Case study: a nanobody against a MerR family transcriptional regulator

The target is a MerR family transcriptional regulator from Alphaproteobacteria, and the sequence used may be only one domain of it.

Target sequence: MSRVYSVEELVAAIPGLTLTRLRRLEASEVVRPMITDDAAPAYRAVDRARLQLACHLSEVFDLDEDALGLVMDLVDRMHGLHAELDALLRAVAEQPEPVRRELGRAFIRYRRARGRAPE

Starting nanobody: QVQLQESGGGLVQAGGSLRLSCVASGRSIEDDLVVWFRQAPGKERKFVAAILAVLIKYAESVKGRFTISRDNAKNTVHLQMNSLKPEDTAVYYCHSIDTLTAEQYWGKGTQVTVSS

Modelled complex:
Amino acid sequence: MSRVYSVEELVAAIPGLTLTRLRRLEASEVVRPMITDDAAPAYRAVDRARLQLACHLSEVFDLDEDALGLVMDLVDRMHGLHAELDALLRAVAEQPEPVRRELGRAFIRYRRARGRAPE
Amino acid sequence: QVQLQESGGGLVQAGGSLRLSCVASGRSIEDDLVVWFRQAPGKERKFVAAILAVLIKYAESVKGRFTISRDNAKNTVHLQMNSLKPEDTAVYYCHSIDTLTAEQYWGKGTQVTVSS
Repeated sequence: MSRVYSVEELVAAIPGLTLTRLRRLEASEVVRPMITDDAAPAYRAVDRARLQLACHLSEVFDLDEDALGLVMDLVDRMHGLHAELDALLRAVAEQPEPVRRELGRAFIRYRRARGRAPE
Repeated sequence: QVQLQESGGGLVQAGGSLRLSCVASGRSIEDDLVVWFRQAPGKERKFVAAILAVLIKYAESVKGRFTISRDNAKNTVHLQMNSLKPEDTAVYYCHSIDTLTAEQYWGKGTQVTVSS
């Protein structure tokens, strides 16, 4: 059973997190609380991790709230792309060797084409 | 298992230079928030410098003298320390934060001693 956190627990556990910051991060969709039937908002371990990261970045780089939201969105997009690539590579690995070899040759050709910039 | 190992510390005269390295094993730190901290005897640990992709931040006391950089081929973050002062004497720690999971990793530290 996964641990869930209340608002009070998160603010106590995460240095630099305030209720105001939490509300802003929710509005920017950096974190979305669990939807329950009629209970107070609940947060999962992944939400706590995201809030910890956001607070670390804000502290280290002195980011205002808009910049923090942008950085978090870009990090999420990067991880999403990594996940899609990983899924593709796993699917390729399951194919017969002749298919994998053909795909590898095609990949190299497309990388070479992509690497040429017009000047 | 994930490990961070600092190296490059030592004894140097004021005005000298040292280059610290933080080498990671067990996982890539290319996408991590990497932070250098330092701790002088009897003092609290203090921020020195941080790097995440193209974002770099320095403590005011080291700005212009220290340079943080990353060598992803070697899974390493460096801290080039120039124009060293006795006030820079401390144990320097490497701290890495996984931007996907928020897991934190610490090195054991490397001693830097700057003599007058």

The structures and outcomes described here are a prediction model's reading of the interface; none was measured in a laboratory. Residues are numbered sequentially along each chain, not by an antibody scheme.

The first variant combined two edits to the starting nanobody, L55I in CDR2 and L100Y in CDR3. By the model, it was about as likely to bind as the start, which remained the working design. Binder I55 kept the hydrophobic contact that L55 had made with target F61. At position 100, the leucine had rested against target H79 while its backbone hydrogen-bonded to the same residue; Y100 kept the side-chain contact but lost the backbone bond. Binder K57 gained a salt bridge with target D62, while binder A50 lost its contact with F61. These gains and losses may roughly have cancelled.

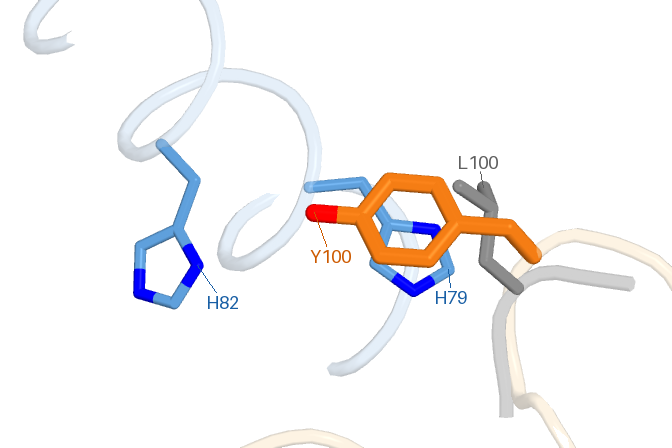
Close-up of the L100Y edit beside target residues H79 and H82, with the old side chain in gray, the new one in orange and the target's residues in blue. These views use one predicted model apiece and draw its polar contacts as dashes; only those that persist from model to model count as bonds in the text.

The next variant paired I97L with T99R, both in CDR3. It scored far below the working design, which was kept. I97 had sat against target H56, and T99 had touched target L53 while hydrogen-bonding to H79. With the edits, the model could not settle on a trustworthy placement, so no new contacts can be read. I97L swaps one hydrophobic side chain for another of similar size, whereas T99R brings in a long, positively charged one. The larger change is the likelier problem, but the pair was not separated.

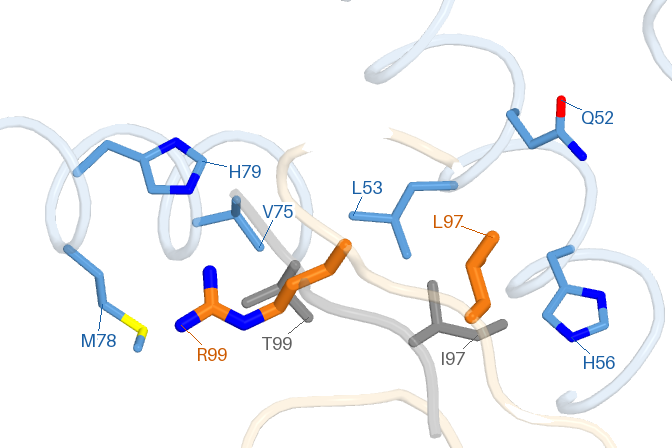
Close-up of the T99R and I97L edits, with target residues Q52, L53, H56, V75, M78 and H79.

K57R in CDR2 and T99A in CDR3 were then made together on the same working design. The pair was expected to hurt binding badly, and it was not carried forward. K57 had lain along target F61, and T99 had made its contacts with L53 and H79. Again the model gave no dependable pose. Arginine keeps lysine's positive charge, but alanine has no hydroxyl group and so cannot replace threonine's side-chain hydrogen bond to H79. That loss may have contributed, though the variant cannot show which edit mattered more.

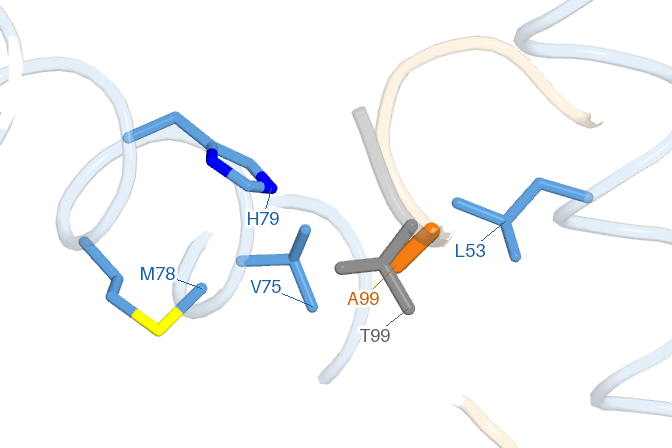
Close-up of the T99A edit, laid onto the earlier design's pose, with target residues L53, V75, M78 and H79.

A single edit followed, L100Q in CDR3. The model rated this variant level with the working design, which did not change. Q100 still lay against target H79, but the backbone hydrogen bond to that histidine disappeared. Elsewhere, binder K57 formed a salt bridge with target D62. Glutamine is polar where leucine is hydrophobic, so the even result suggests that contact with H79 did not depend on a greasy side chain here.

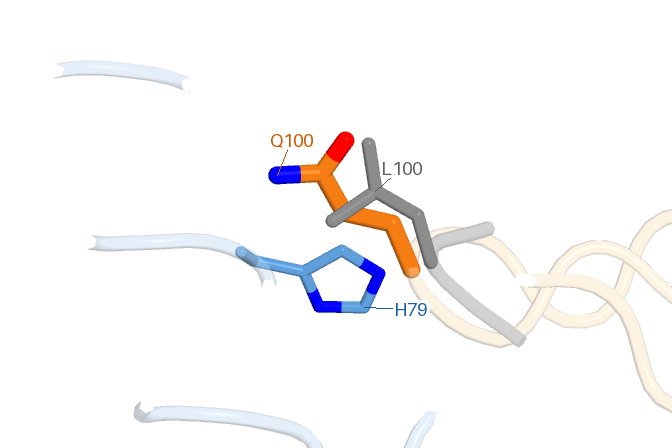
Close-up of the L100Q edit in the starting nanobody, with target residue H79.

The next variant carried D31K in CDR1 and L52I in CDR2. It was less likely to bind than the working design, by the model, and was set aside. D31 had rested against target M78, and L52 had filled space against L57 and F61. No reliable pose came back, so the fate of those contacts is unknown. D31K reverses a charge close to target histidines, which can themselves carry positive charge, while L52I only reshapes a hydrophobic side chain. The charge reversal is a plausible cause, not an isolated one.

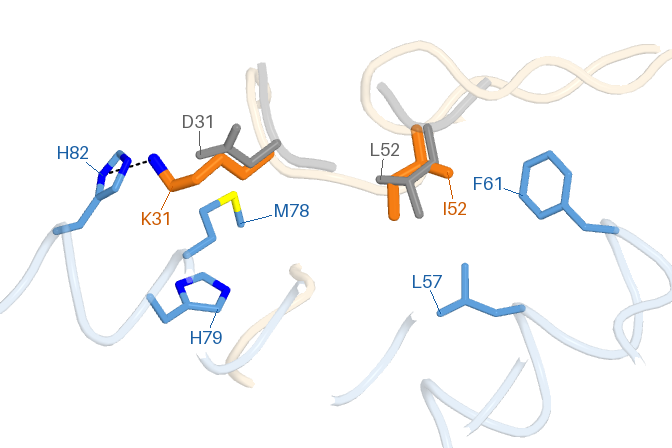
Close-up of the D31K and L52I edits, with target residues L57, F61, M78, H79 and H82.

L33Y, in CDR1, was tried alone. Its predicted binding was about equal to that of the working design, which stayed in place. L33 had touched target L57, V60 and F61; Y33 kept L57 and F61, left V60, and reached L53 and H56. Binder K57 also gained contact with V60 and a salt bridge with D62. Against that, binder A50 lost F61 and binder I97 lost H56. The larger aromatic side chain appears to have rearranged the contacts without a clear net gain.

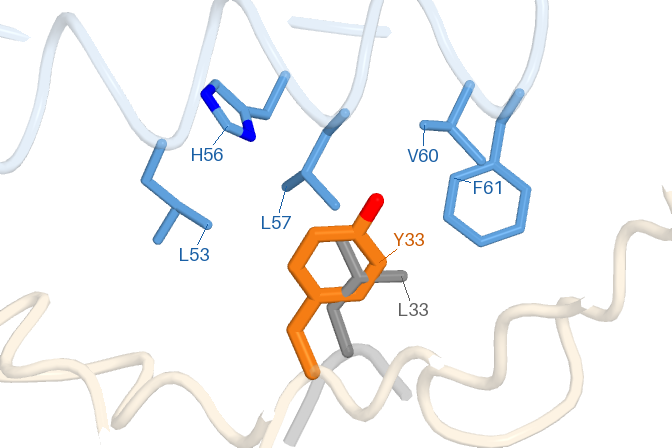
Close-up of the L33Y edit, with target residues L53, H56, L57, V60 and F61.

The next edit was A53Y in CDR2. This variant scored far above the working design and replaced it. A53 had made no steady contact with the target, whereas Y53 lay against V75 and M78. Binder E30, in CDR1, also began to touch target H82 and hydrogen-bond to it. Two older contacts went: binder D31 with M78, and binder I97 with H56. A likely reason for the gain is that a large aromatic side chain could cover hydrophobic surface that alanine was too small to reach.

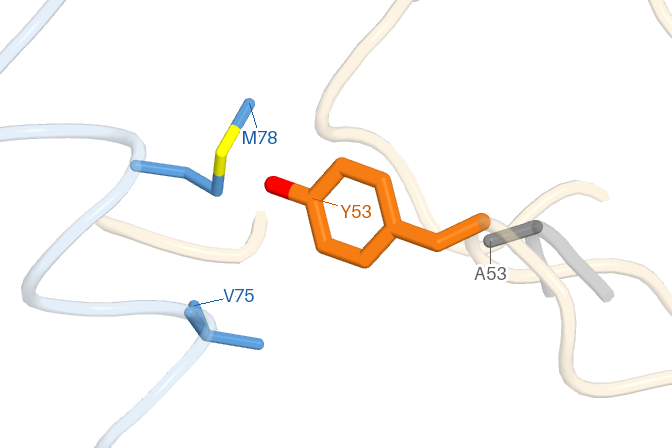
Close-up of the A53Y edit, with target residues V75 and M78.

With Y53 in place, L100Q was tried again. The result was another tie, by the model, and the working design was unchanged. This time Q100 kept both features of L100: the side-chain contact with target H79 and the backbone hydrogen bond to it. A backbone bond does not directly require a particular side chain, which may be why the exchange cost so little.

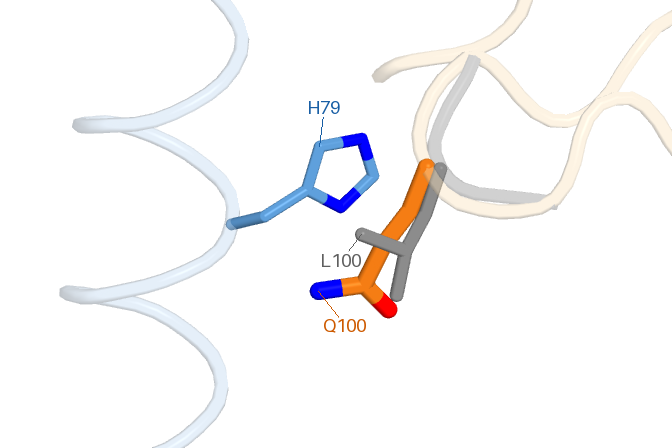
Close-up of the L100Q edit in the design carrying Y53, with target residue H79.

T101D, also in CDR3, came next. It was expected neither to help nor to hurt, and the working design stood. T101 had only grazed target A49, and D101 did the same. The edit added a negative charge, but at a place with so little contact the charge probably had little to act on.

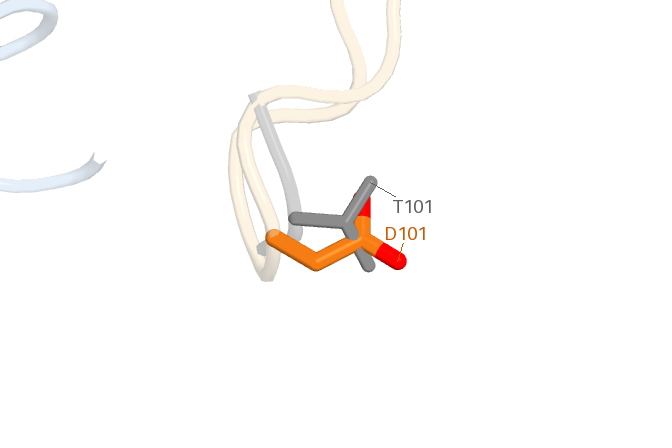
Close-up of the T101D edit, where no target residue lies close enough to be drawn.

At the neighboring contact position in CDR3, the edit was T99D. The variant scored below the working design and was not kept. D99 retained the hydrogen bond to target H79 and touched V75 and H79, but lost T99's contact with L53. The backbone bond from binder L100 to H79 and the contact of binder A50 with F61 also vanished, while binder I97 regained H56 and binder A102 met target Q52. Aspartate's charge is a poor match for hydrophobic neighbors such as L53, which may explain the drop even though the hydrogen bond survived.

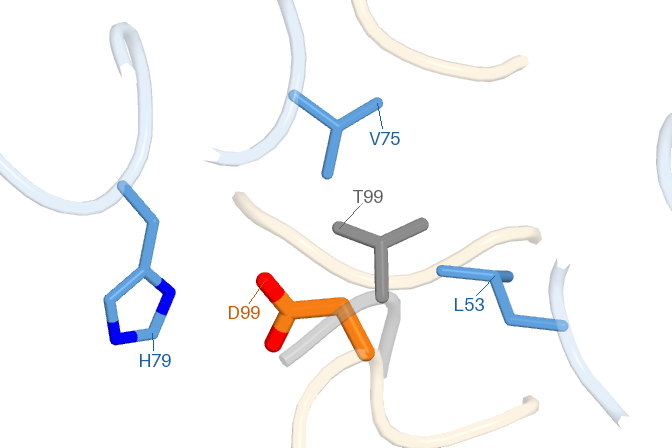
Close-up of the T99D edit, with target residues L53, V75 and H79.

L52F changed a hydrophobic residue of CDR2 to a larger aromatic one. By the model, the variant was less likely to bind, so the working design was retained. F52 held on to target L57 and F61 and added V75. Around it, however, binder E30 lost both its contact and its hydrogen bond with H82, and binder L33 lost L57; binder D31 regained M78 and binder I97 regained H56. The extra bulk may have improved contact locally while disturbing CDR1.

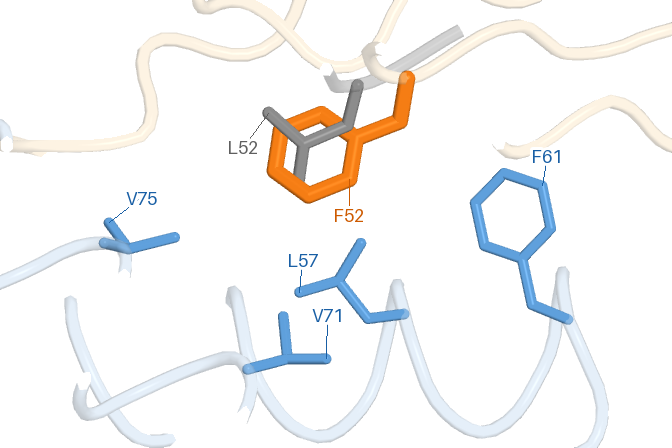
Close-up of the L52F edit, with target residues L57, F61, V71 and V75.

The next variant joined E30K in CDR1 to L55T in CDR2. Its score fell far below that of the working design, which was kept. E30 had hydrogen-bonded to target H82 and rested against it, and L55 had sat against F61 and V71. The model offered no pose firm enough to show what replaced those contacts. One edit swapped a negative charge for a positive one beside a histidine, and the other put a smaller, more polar side chain against hydrophobic residues. Either could plausibly hurt, and their shares are unknown.

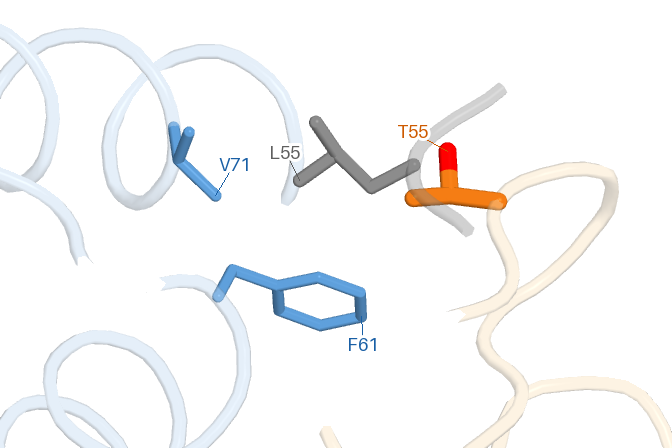
Close-up of the L55T edit, with target residues F61 and V71.

L33Y then returned, now combined with I97V in CDR3. This variant scored above the working design and took its place. Y33 kept L33's contacts with target L57 and F61 and added H56, both touching it and hydrogen-bonding to it. I97 had only brushed L53 and H56, while V97 sat more firmly against L53. Binder A50 lost F61. Tyrosine can pair a hydrophobic ring with a polar hydroxyl, which suits this mixed patch, but the gain belongs to the pair: L33Y alone had made no difference in the earlier design, and I97V was never tested alone.

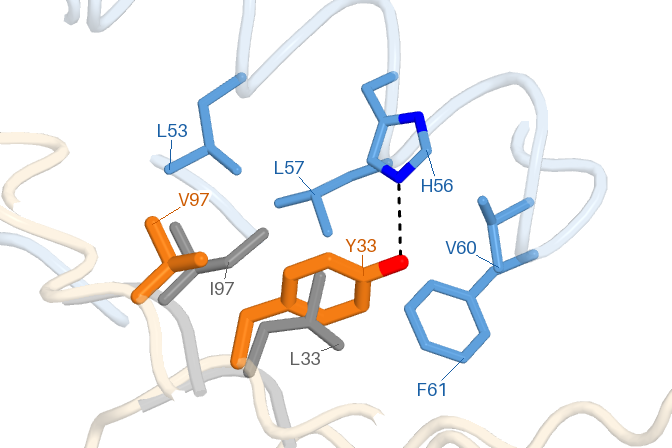
Close-up of the L33Y and I97V edits, with target residues L53, H56, L57, V60 and F61.

L55F was the next edit, in CDR2. It was expected to hurt, and the working design was not altered. F55 kept the contact with target F61 and added one with V71, so the listed contacts do not explain the decline. The larger ring may have fitted less comfortably than leucine, but that is only a guess.

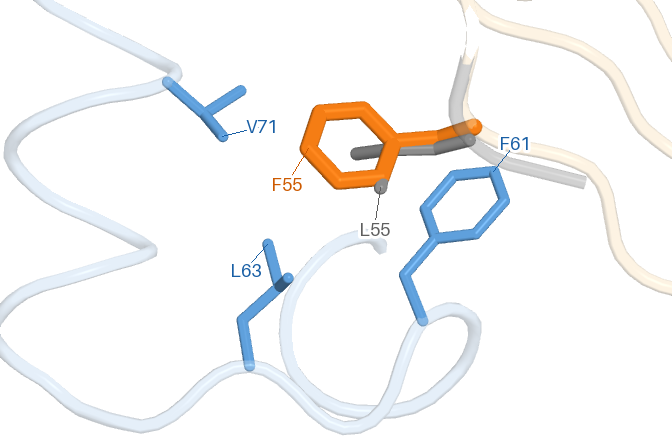
Close-up of the L55F edit, with target residues F61, L63 and V71.

Two edits followed together, E30P in CDR1 and L100R in CDR3. The model judged this variant less likely to bind, and it was dropped. P30 made no steady contact, so E30's touch and hydrogen bond to target H82 were gone. R100 still lay against H79 and kept its backbone bond to R50, but lost the one to H79. Proline's side chain cannot form a hydrogen bond, which accounts for one loss; how much each edit cost remains open.

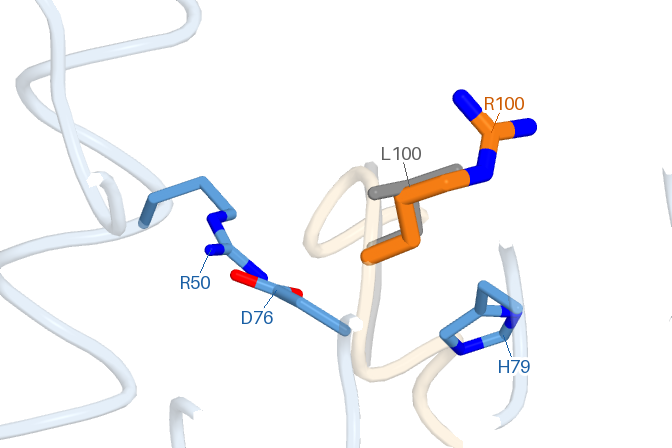
Close-up of the L100R edit, with target residues R50, D76 and H79.

Y53F in CDR2 was next paired with L100N in CDR3. Together they scored below the working design, which stayed as it was. Y53 was by now only lightly in touch with target V75 and M78; F53 rested against M78. N100 preserved the contact with H79 and the backbone bonds to R50 and H79. Binder D31 gained M78, but binder T99 lost L53. That lost hydrophobic contact may have counted, though the contacts give no full explanation and the edits were not separated.

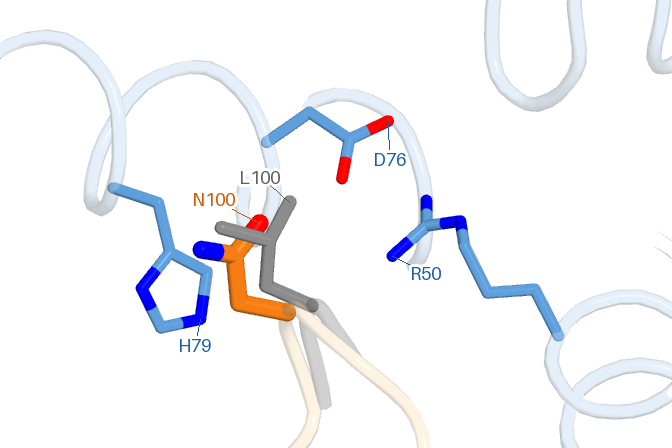
Close-up of the L100N edit, with target residues R50, D76 and H79.

D31T in CDR1 and L100S in CDR3 formed another pair. The variant was less likely to bind, by the model, and the working design was kept. D31 had hydrogen-bonded to target H82, but T31 merely skimmed M78, H79 and H82. S100 stayed against H79 and kept its backbone bond there, but lost the one to R50. Replacing a charged side chain with a neutral one near H82 may have weakened the contact, although the change at position 100 could also have contributed.

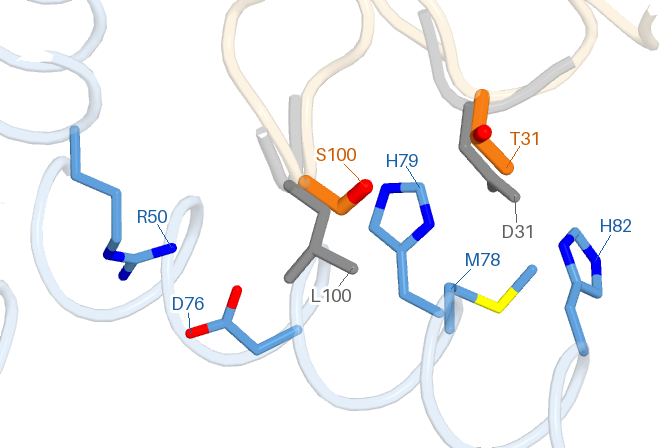
Close-up of the L100S and D31T edits, with target residues R50, D76, M78, H79 and H82.

The variant after that carried I56V in CDR2. It matched the working design in predicted binding, and nothing was carried forward. I56 had made only marginal contact with target F61, and V56 did likewise. Valine is slightly smaller but still hydrophobic, so little changed at a position that was doing little.

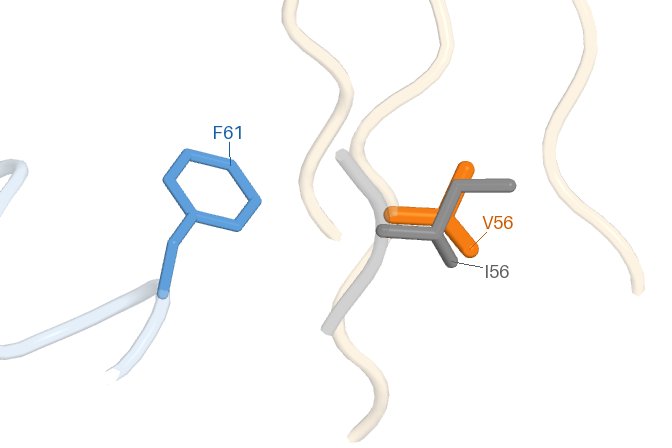
Close-up of the I56V edit, with target residue F61.

That was the last trial. The best design overall was the working design that carried A53Y, L33Y and I97V, and the model rated it far more likely to bind than the starting nanobody.

Best design: QVQLQESGGGLVQAGGSLRLSCVASGRSIEDDYVVWFRQAPGKERKFVAAILYVLIKYAESVKGRFTISRDNAKNTVHLQMNSLKPEDTAVYYCHSVDTLTAEQYWGKGTQVTVSS

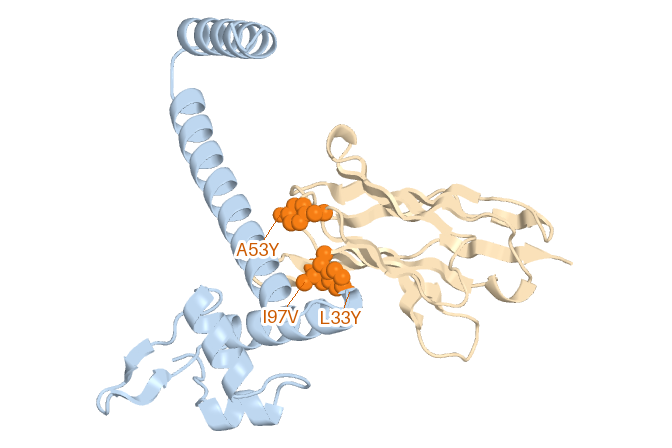
The whole complex, with the target in pale blue, the binder in pale orange, and the side chains that differ from the starting nanobody shown as orange spheres.

For this target, the predictions favor a hydrophobic center flanked by polar contacts to histidines. In the binder's CDR2, L52 and L55 cover target F61, and L52 also meets L57. Leucine is the favored size at both: phenylalanine scored lower at each, and isoleucine at 55 was tolerated in a paired variant. K57 adds contact with V60 and F61 and a salt bridge with D62; its one replacement, arginine, was tested only alongside T99A.

Position 53 gave the clearest gain, with tyrosine strongly favored over alanine, although its direct contacts later became light. In CDR1, tyrosine at 33 suits the patch formed by H56, L57 and F61, but its benefit appeared only together with I97V. Acidic residues at 30 and 31 suit H82 through hydrogen bonds. Lysine at either position, proline at 30 and threonine at 31 all appeared in weaker variants, each with a second edit.

In CDR3, a small side chain that can hydrogen-bond is favored at 99, where threonine reaches L53, V75 and H79. Aspartate alone scored lower, and arginine and alanine appeared in much weaker pairs. Position 100 works largely through its backbone, with bonds to R50 and H79. Glutamine was tolerated there, as was tyrosine in a pair, while arginine, asparagine and serine occurred only in weaker pairs, so their own effects are unsettled. Positions 56 and 101 had little influence in the edits tried.

The predictions therefore advise keeping the leucines against F61, the acidic residues near H82 and threonine at 99. They caution against extra bulk at 52 or 55 and a negative charge at 99, and, with less certainty, against positive charge at 30 or 31.